# Edits to an antibody Fv against the toxin HicA

The binder covers a stretch of β-sheet and its neighbouring loops on the toxin HicA from Actinomycetes. This surface is rich in arginine and lysine, with glutamate, tyrosine and methionine side chains among them. Nothing here has been tested at the bench: every structure and every change in binding is a computed prediction.

Target sequence: MGNEYQKSLKVLFKKLESEQGARIETRRKGWMIYPPDTSRSAVMIHKTPSDRRAWANMLSELRRSGFTV

Starting Fv: VH: EVQLLESGGGLVQPGGSLRLSCAASGFTFSSFDMSWVRQAPGKGLEWVSSISEDGGDTYYADSVKGRFTISRDNSKNTLYLQMNSLRAEDTAVYYCARTDFGPRSRTKYEVVWGQGTTVTVSS VL: QAVLTQPASLSASPGASASLTCTLRSGIKVSLFSIYWYQQKPGSPPQYLLRYFSDTLKQQGSGVPSRFSGSKDASANAGILLISGLQSEDEADYYCMIEYASSDVFGGGTKLTVL

Residues are numbered sequentially along each chain, not by an antibody scheme. Binder residues are labelled heavy or light. Each edit is made on the working design, the best so far, and judged against it.

Design 1. Changing heavy proline 103 to serine, in CDR-H3, increases predicted affinity. The proline lies against target His46, whereas the serine only grazes target Met32. Nearby, heavy Arg104 gains a salt bridge to target Glu61, and heavy Arg106 reaches target Tyr34 and the Pro35 backbone, although some contact with target Arg28 and Lys29 is lost. Removing the rigid ring may let the loop settle differently. The edit is kept.

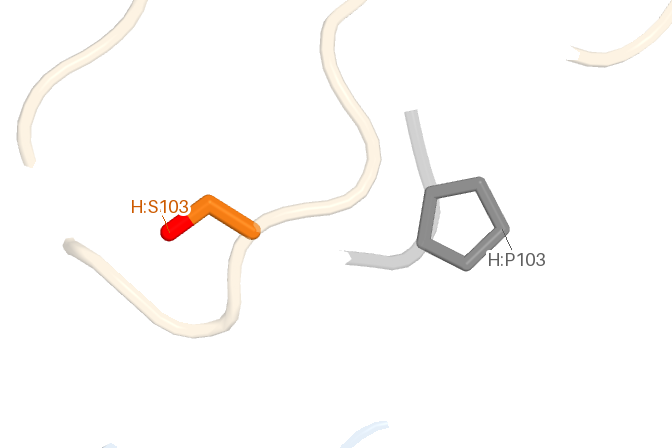
Heavy proline 103 to serine, with the old binder laid onto the new pose, the old side chain gray and the new one orange; target residues, otherwise blue, are too distant to draw. Each close-up shows one of several predicted models, with close polar atoms joined by dashes; the discussion ignores those that don't recur across predictions.

Design 2. Light leucine 57 to valine, in CDR-L2, is predicted to stabilize the complex. Both side chains rest against target Tyr34 on the sheet. Light Thr56 now meets target Thr38, while heavy Arg106 lets go of target Tyr34, Pro35 and Thr38. The shorter side chain may let CDR-L2 sit closer without giving up its nonpolar contact. Valine joins the working design.

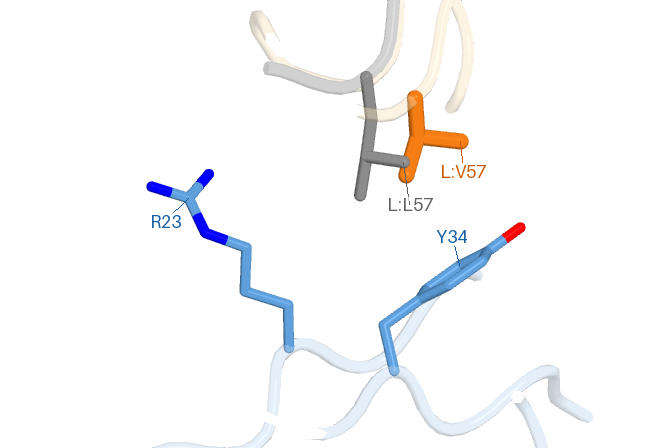
Light leucine 57 to valine, with target Arg23 and Tyr34.

Design 3. With heavy lysine 108 to tyrosine, in CDR-H3, predicted affinity decreases. The lysine lies along target Arg27 despite their like charges, and the tyrosine instead hydrogen-bonds to target Tyr34. Light Glu99 gains a salt bridge to target Arg27, but light Ser102 loses its hydrogen bond to target Lys47. The lost contacts may outweigh the relief from repulsion, and lysine stays.

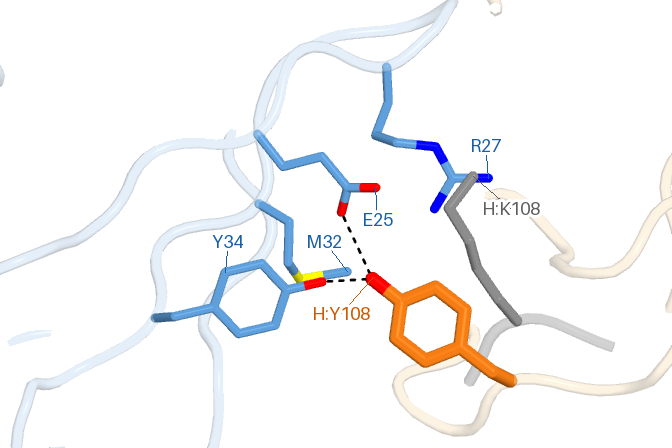
Heavy lysine 108 to tyrosine, with target Glu25, Arg27, Met32 and Tyr34.

Design 4. Heavy aspartate 100 to tryptophan, also in CDR-H3, is predicted to diminish binding. A salt bridge to target Arg27 gives way to glancing contact with target Arg27 and Arg28, and heavy Glu53 loses its bridge to target Lys29. A large ring seems a poor substitute for negative charge beside this basic stretch. The edit is dropped.

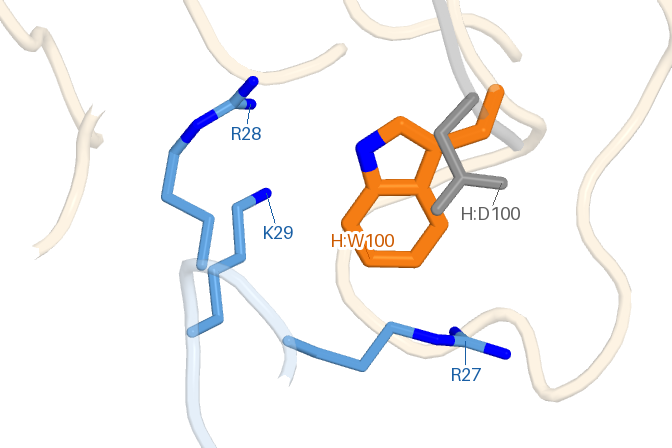
Heavy aspartate 100 to tryptophan, with target Arg27, Arg28 and Lys29.

Design 5. Light valine 57 to methionine makes the Fv far less likely to bind, by the model. Methionine still touches target Tyr34, but its neighbours lose their partners: light Arg51 leaves target Glu25, light Phe53 leaves target Tyr34, and light Thr56 leaves target Thr38. Gains elsewhere, including a bridge from heavy Lys108 to target Glu25, do not compensate. The longer chain plausibly displaces CDR-L2, and valine remains.

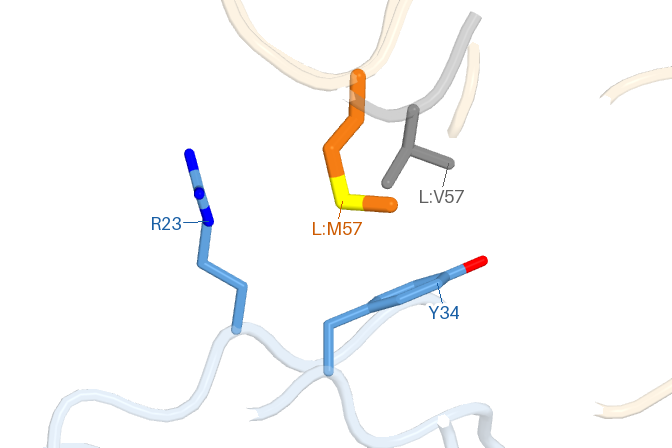
Light valine 57 to methionine, with target Arg23 and Tyr34.

Design 6. Light phenylalanine 53 to arginine, in CDR-L2, is predicted to destabilize the complex severely. The phenyl ring spreads across target Arg23, Ile24, Glu25 and Tyr34. The variant cannot be placed reliably, so its contacts are unknown. Losing that broad cover and bringing positive charge near target Arg23 are both possible causes. Phenylalanine is retained.

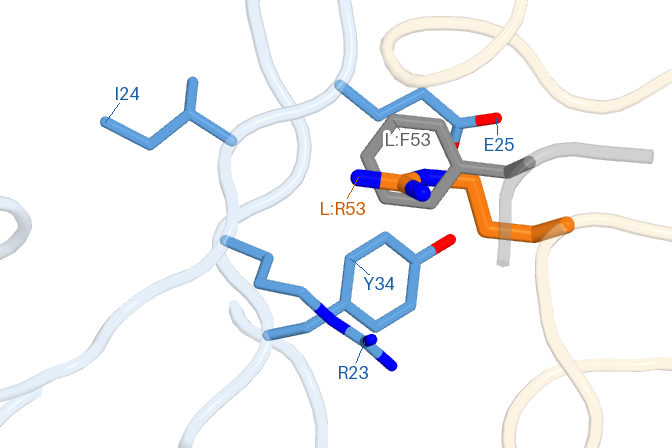
Light phenylalanine 53 to arginine, with target Arg23, Ile24, Glu25 and Tyr34.

Design 7. Light leucine 32 to tyrosine, in CDR-L1, is predicted to boost binding. Leucine engages the target through its backbone, which hydrogen-bonds to target Thr26. Tyrosine preserves this, lays its ring against target Ile24 and Glu17, and hydrogen-bonds to that glutamate, which sits on a helix. Heavy Asp33 also bridges to target Arg28. A ring with a polar tip appears well suited to this mixed patch. The edit is carried forward.

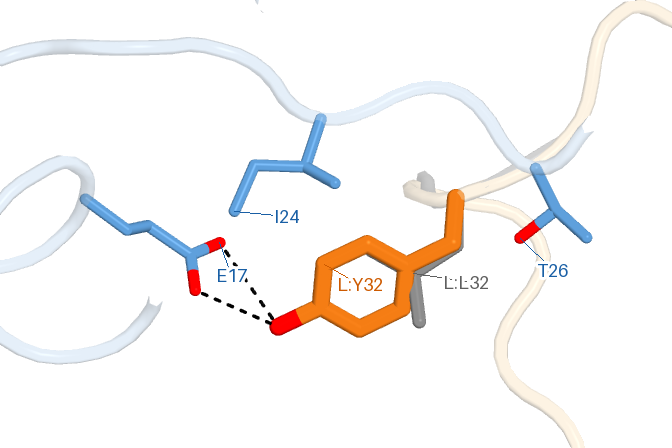
Light leucine 32 to tyrosine, with target Glu17, Ile24 and Thr26.

Design 8. Heavy serine 50 to threonine, in CDR-H2, leaves predicted affinity about the same. Either small side chain sits against target Arg28. That arginine gains a hydrogen bond from the light Ser102 backbone and loses its bridge to heavy Asp33. There seems to be room for the extra methyl group but no reward for it, so serine stays.

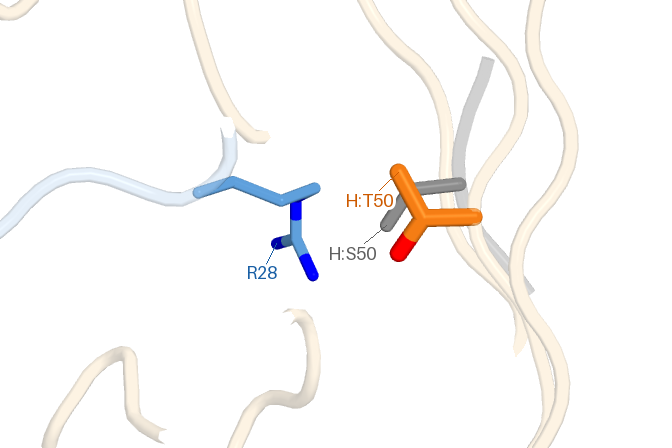
Heavy serine 50 to threonine, with target Arg28.

Design 9. Light phenylalanine 33 to tyrosine, in CDR-L1, is predicted to be harmless, with no clear gain. Both rings lean on target Thr26, and the added hydroxyl finds no target partner. Target Arg28 again trades heavy Asp33 for the light Ser102 backbone. The shared ring probably does the work here, and the working design is unchanged.

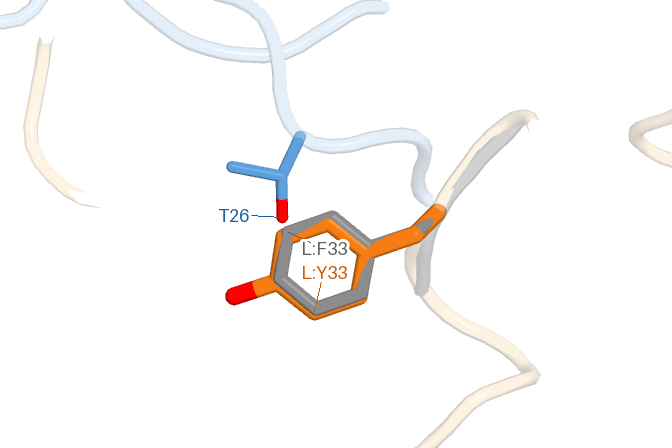
Light phenylalanine 33 to tyrosine, with target Thr26.

Design 10. After heavy arginine 104 to serine, in CDR-H3, the Fv is about as likely to bind, by the model. Either residue only brushes target Met44, and the arginine's earlier bridge to target Glu61 is already absent from the working design. Heavy Asp33 again parts from target Arg28 at no evident cost. The edited side chain appears to contribute little, and the edit is not adopted.

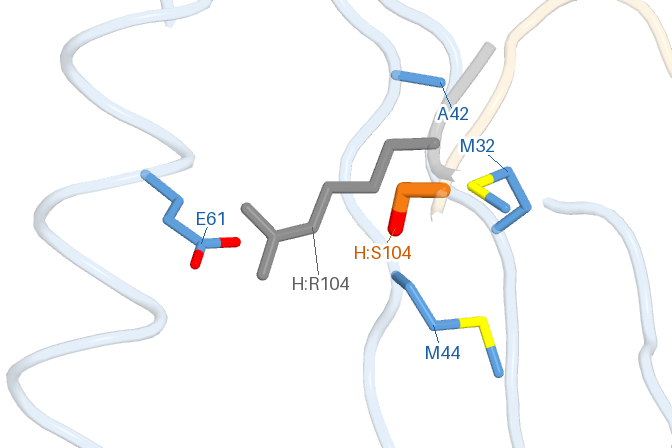
Heavy arginine 104 to serine, with target Met32, Ala42, Met44 and Glu61.

Design 11. Light valine 57 to serine is predicted to be harmful. Serine keeps contact with target Tyr34 and adds a hydrogen bond to it, yet the bridges from light Arg51 to target Glu25 and from heavy Asp33 to target Arg28 disappear. With leucine and methionine also trailing valine, this position seems to need a side chain that is both compact and nonpolar. Valine is kept.

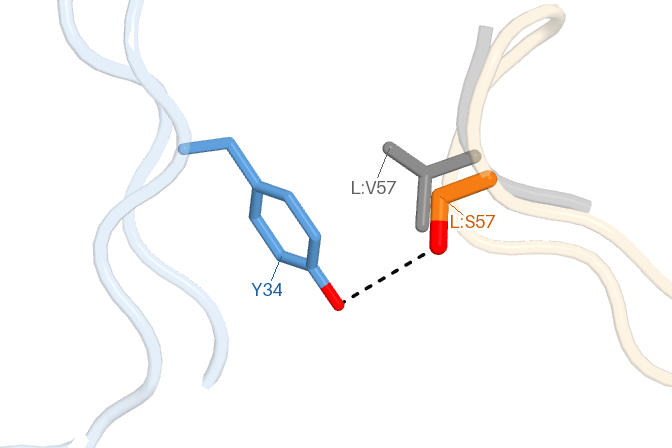
Light valine 57 to serine, with target Tyr34.

Design 12. Light serine 54 to glutamate, in CDR-L2, is predicted to be neutral. Simple contact with target Arg23 becomes a salt bridge, and nothing else shifts. The attraction may only repay the cost of stripping water from the charges and ordering a flexible side chain. The working design keeps serine.

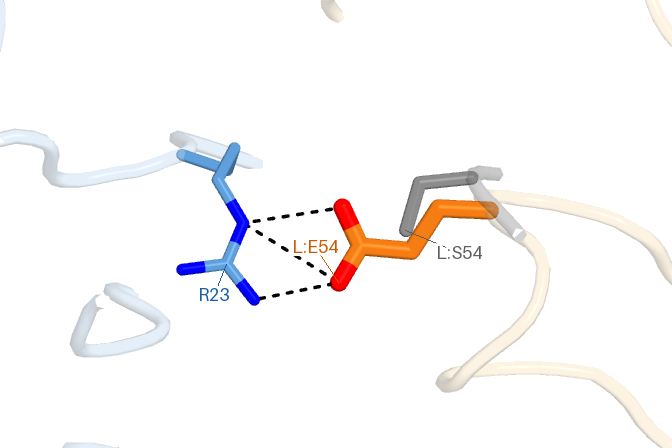
Light serine 54 to glutamate, with target Arg23.

Design 13. With light serine 34 to tyrosine, in CDR-L1, predicted affinity decreases sharply. The serine hydrogen-bonds to target Glu25 on the strand that the light chain covers. The model finds no dependable arrangement for the variant, so no new contacts can be read. A ring probably cannot fit where the small hydroxyl sits. The edit is discarded.

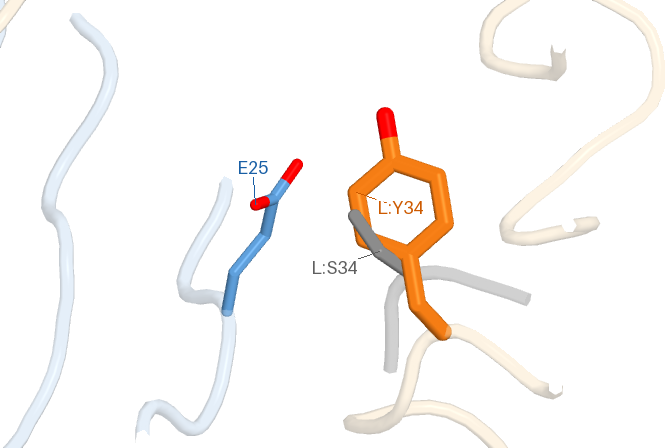
Light serine 34 to tyrosine, with target Glu25.

Design 14. Light glutamate 99 to arginine, in CDR-L3, is predicted to diminish binding greatly. The glutamate lies against target Arg27 and hydrogen-bonds to the backbone of target Arg28. With arginine, the placement of the Fv becomes uncertain. A longer, positive side chain facing target Arg27, Arg28 and Lys29 would be expected to forfeit that bond and add repulsion. Glutamate stays.

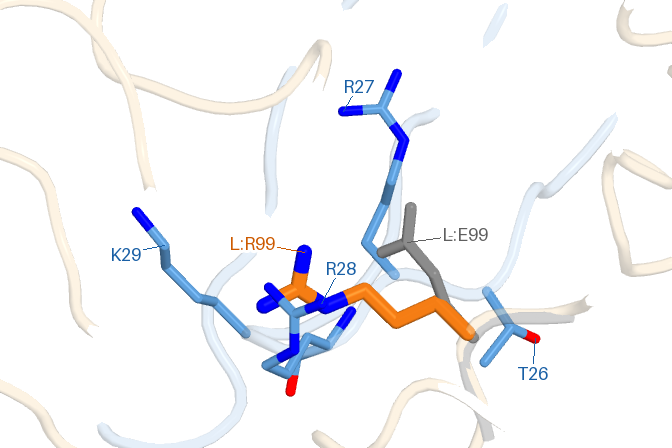
Light glutamate 99 to arginine, with the variant laid onto the earlier design's pose beside target Thr26, Arg27, Arg28 and Lys29.

Design 15. Heavy arginine 106 to serine, in CDR-H3, hardly changes predicted affinity. In the current working design the arginine is back against target Tyr34 and Thr38, hydrogen-bonding to the backbone of target Pro35, Asp37 and Thr38. Serine merely skims target Ala42. The contacts do not explain why so large a loss costs so little. Arginine remains.

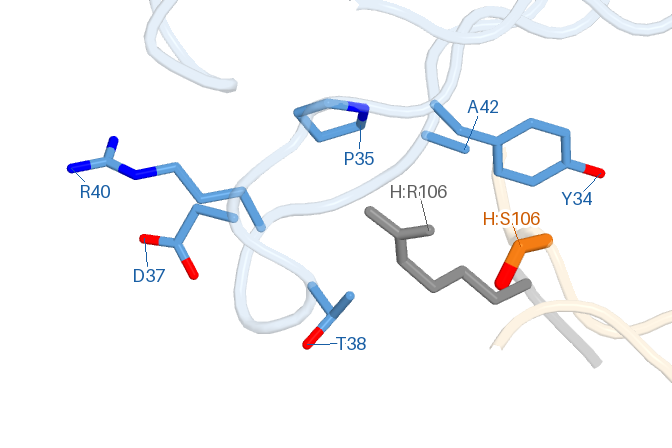
Heavy arginine 106 to serine, with target Tyr34, Pro35, Asp37, Thr38, Arg40 and Ala42.

Design 16. Light phenylalanine 53 to lysine is predicted to be very harmful. Lysine hydrogen-bonds to the target Ile24 backbone and touches target Glu25, but leaves target Arg23 and Tyr34 without the ring's cover. Together with the arginine variant, this suggests that a flexible cation cannot replace a flat, nonpolar face here. The edit is set aside.

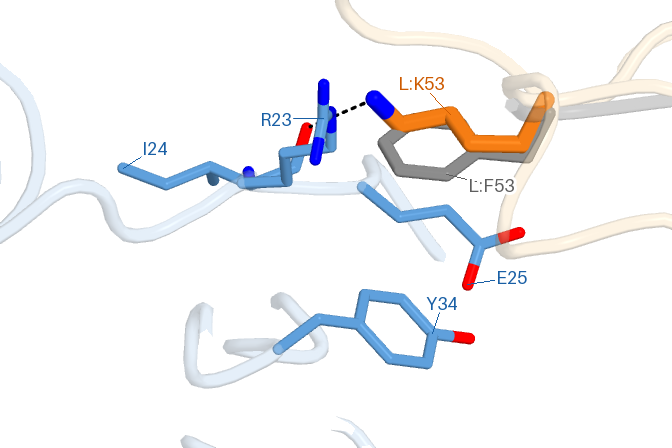
Light phenylalanine 53 to lysine, with target Arg23, Ile24, Glu25 and Tyr34.

Design 17. Light tyrosine 32 to arginine is predicted to leave the complex about as stable. Arginine keeps the backbone bonds to target Thr26 and the contact with target Ile24, and meets target Glu17 through a salt bridge. Target Arg28 once more swaps heavy Asp33 for light Ser102. What seems to count is a side chain that spans the isoleucine and offers the glutamate a polar partner. Tyrosine is retained.

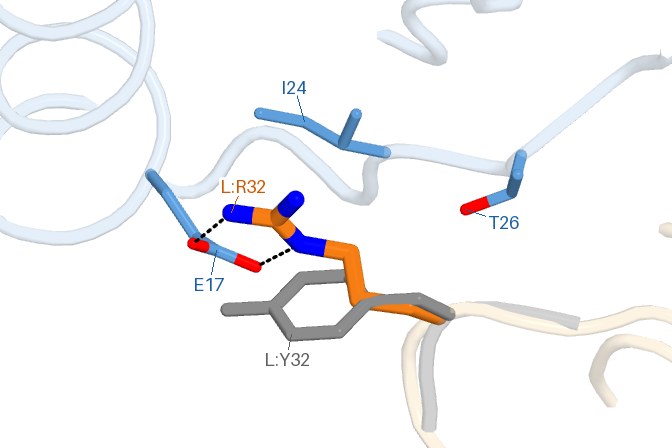
Light tyrosine 32 to arginine, with target Glu17, Ile24 and Thr26.

Design 18. Light aspartate 104 to leucine, in CDR-L3, makes binding much less likely, by the model. The aspartate forms a salt bridge with target Arg28, whereas leucine makes no lasting contact with the target. Light Ser54 also slips off target Arg23. Target Arg28 probably depends on this countercharge, which a similarly sized hydrocarbon cannot supply. Aspartate stays.

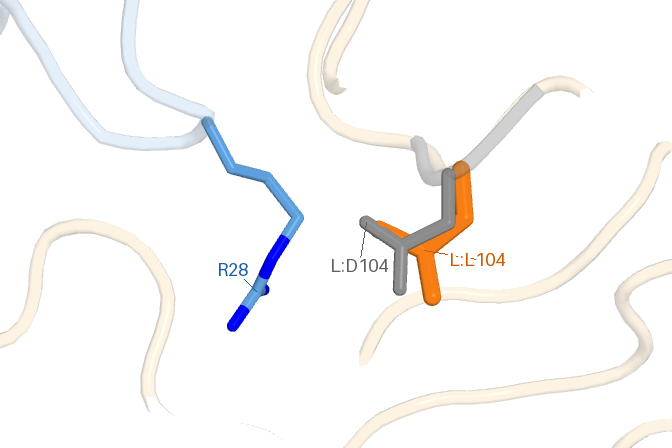
Light aspartate 104 to leucine, with target Arg28.

The best overall is design 7, which combines heavy proline 103 to serine, light leucine 57 to valine and light leucine 32 to tyrosine. Its predicted binding is far better than that of the starting Fv, and its interface is modelled with confidence.

Final Fv: VH: EVQLLESGGGLVQPGGSLRLSCAASGFTFSSFDMSWVRQAPGKGLEWVSSISEDGGDTYYADSVKGRFTISRDNSKNTLYLQMNSLRAEDTAVYYCARTDFGSRSRTKYEVVWGQGTTVTVSS VL: QAVLTQPASLSASPGASASLTCTLRSGIKVSYFSIYWYQQKPGSPPQYLLRYFSDTVKQQGSGVPSRFSGSKDASANAGILLISGLQSEDEADYYCMIEYASSDVFGGGTKLTVL

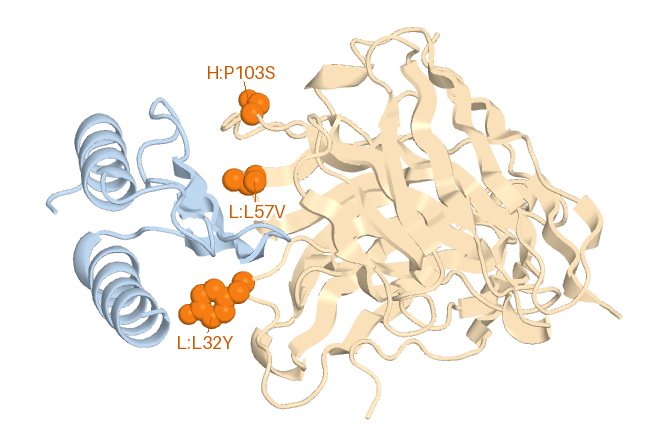
The whole final complex, with the target pale blue, the binder pale orange and the side chains that differ from the start as orange spheres.

The predictions favor a light chain fitted closely to the target strand from Arg23 to Arg27. That means an aromatic ring at light 53, a small hydrogen-bonding residue at light 34 facing target Glu25, and a compact nonpolar one at light 57 against target Tyr34. Light 32 does best with a long, polar-tipped side chain, tyrosine or arginine, that reaches target Glu17 while its backbone pairs with target Thr26.

Around target Arg27 and Arg28, the predictions favor acidic residues at light 99, light 104 and heavy 100. Elsewhere in CDR-H3 they prefer serine to proline at heavy 103 and lysine to tyrosine at heavy 108. Heavy 50, 104 and 106 and light 33 and 54 tolerate the edits tried, even when a salt bridge appears or hydrogen bonds vanish. The changes to avoid, by the model, are positive charge at light 53 or 99, bulk at light 34, a long or polar side chain at light 57, and hydrophobic replacements for the aspartates that pair with the target's arginines.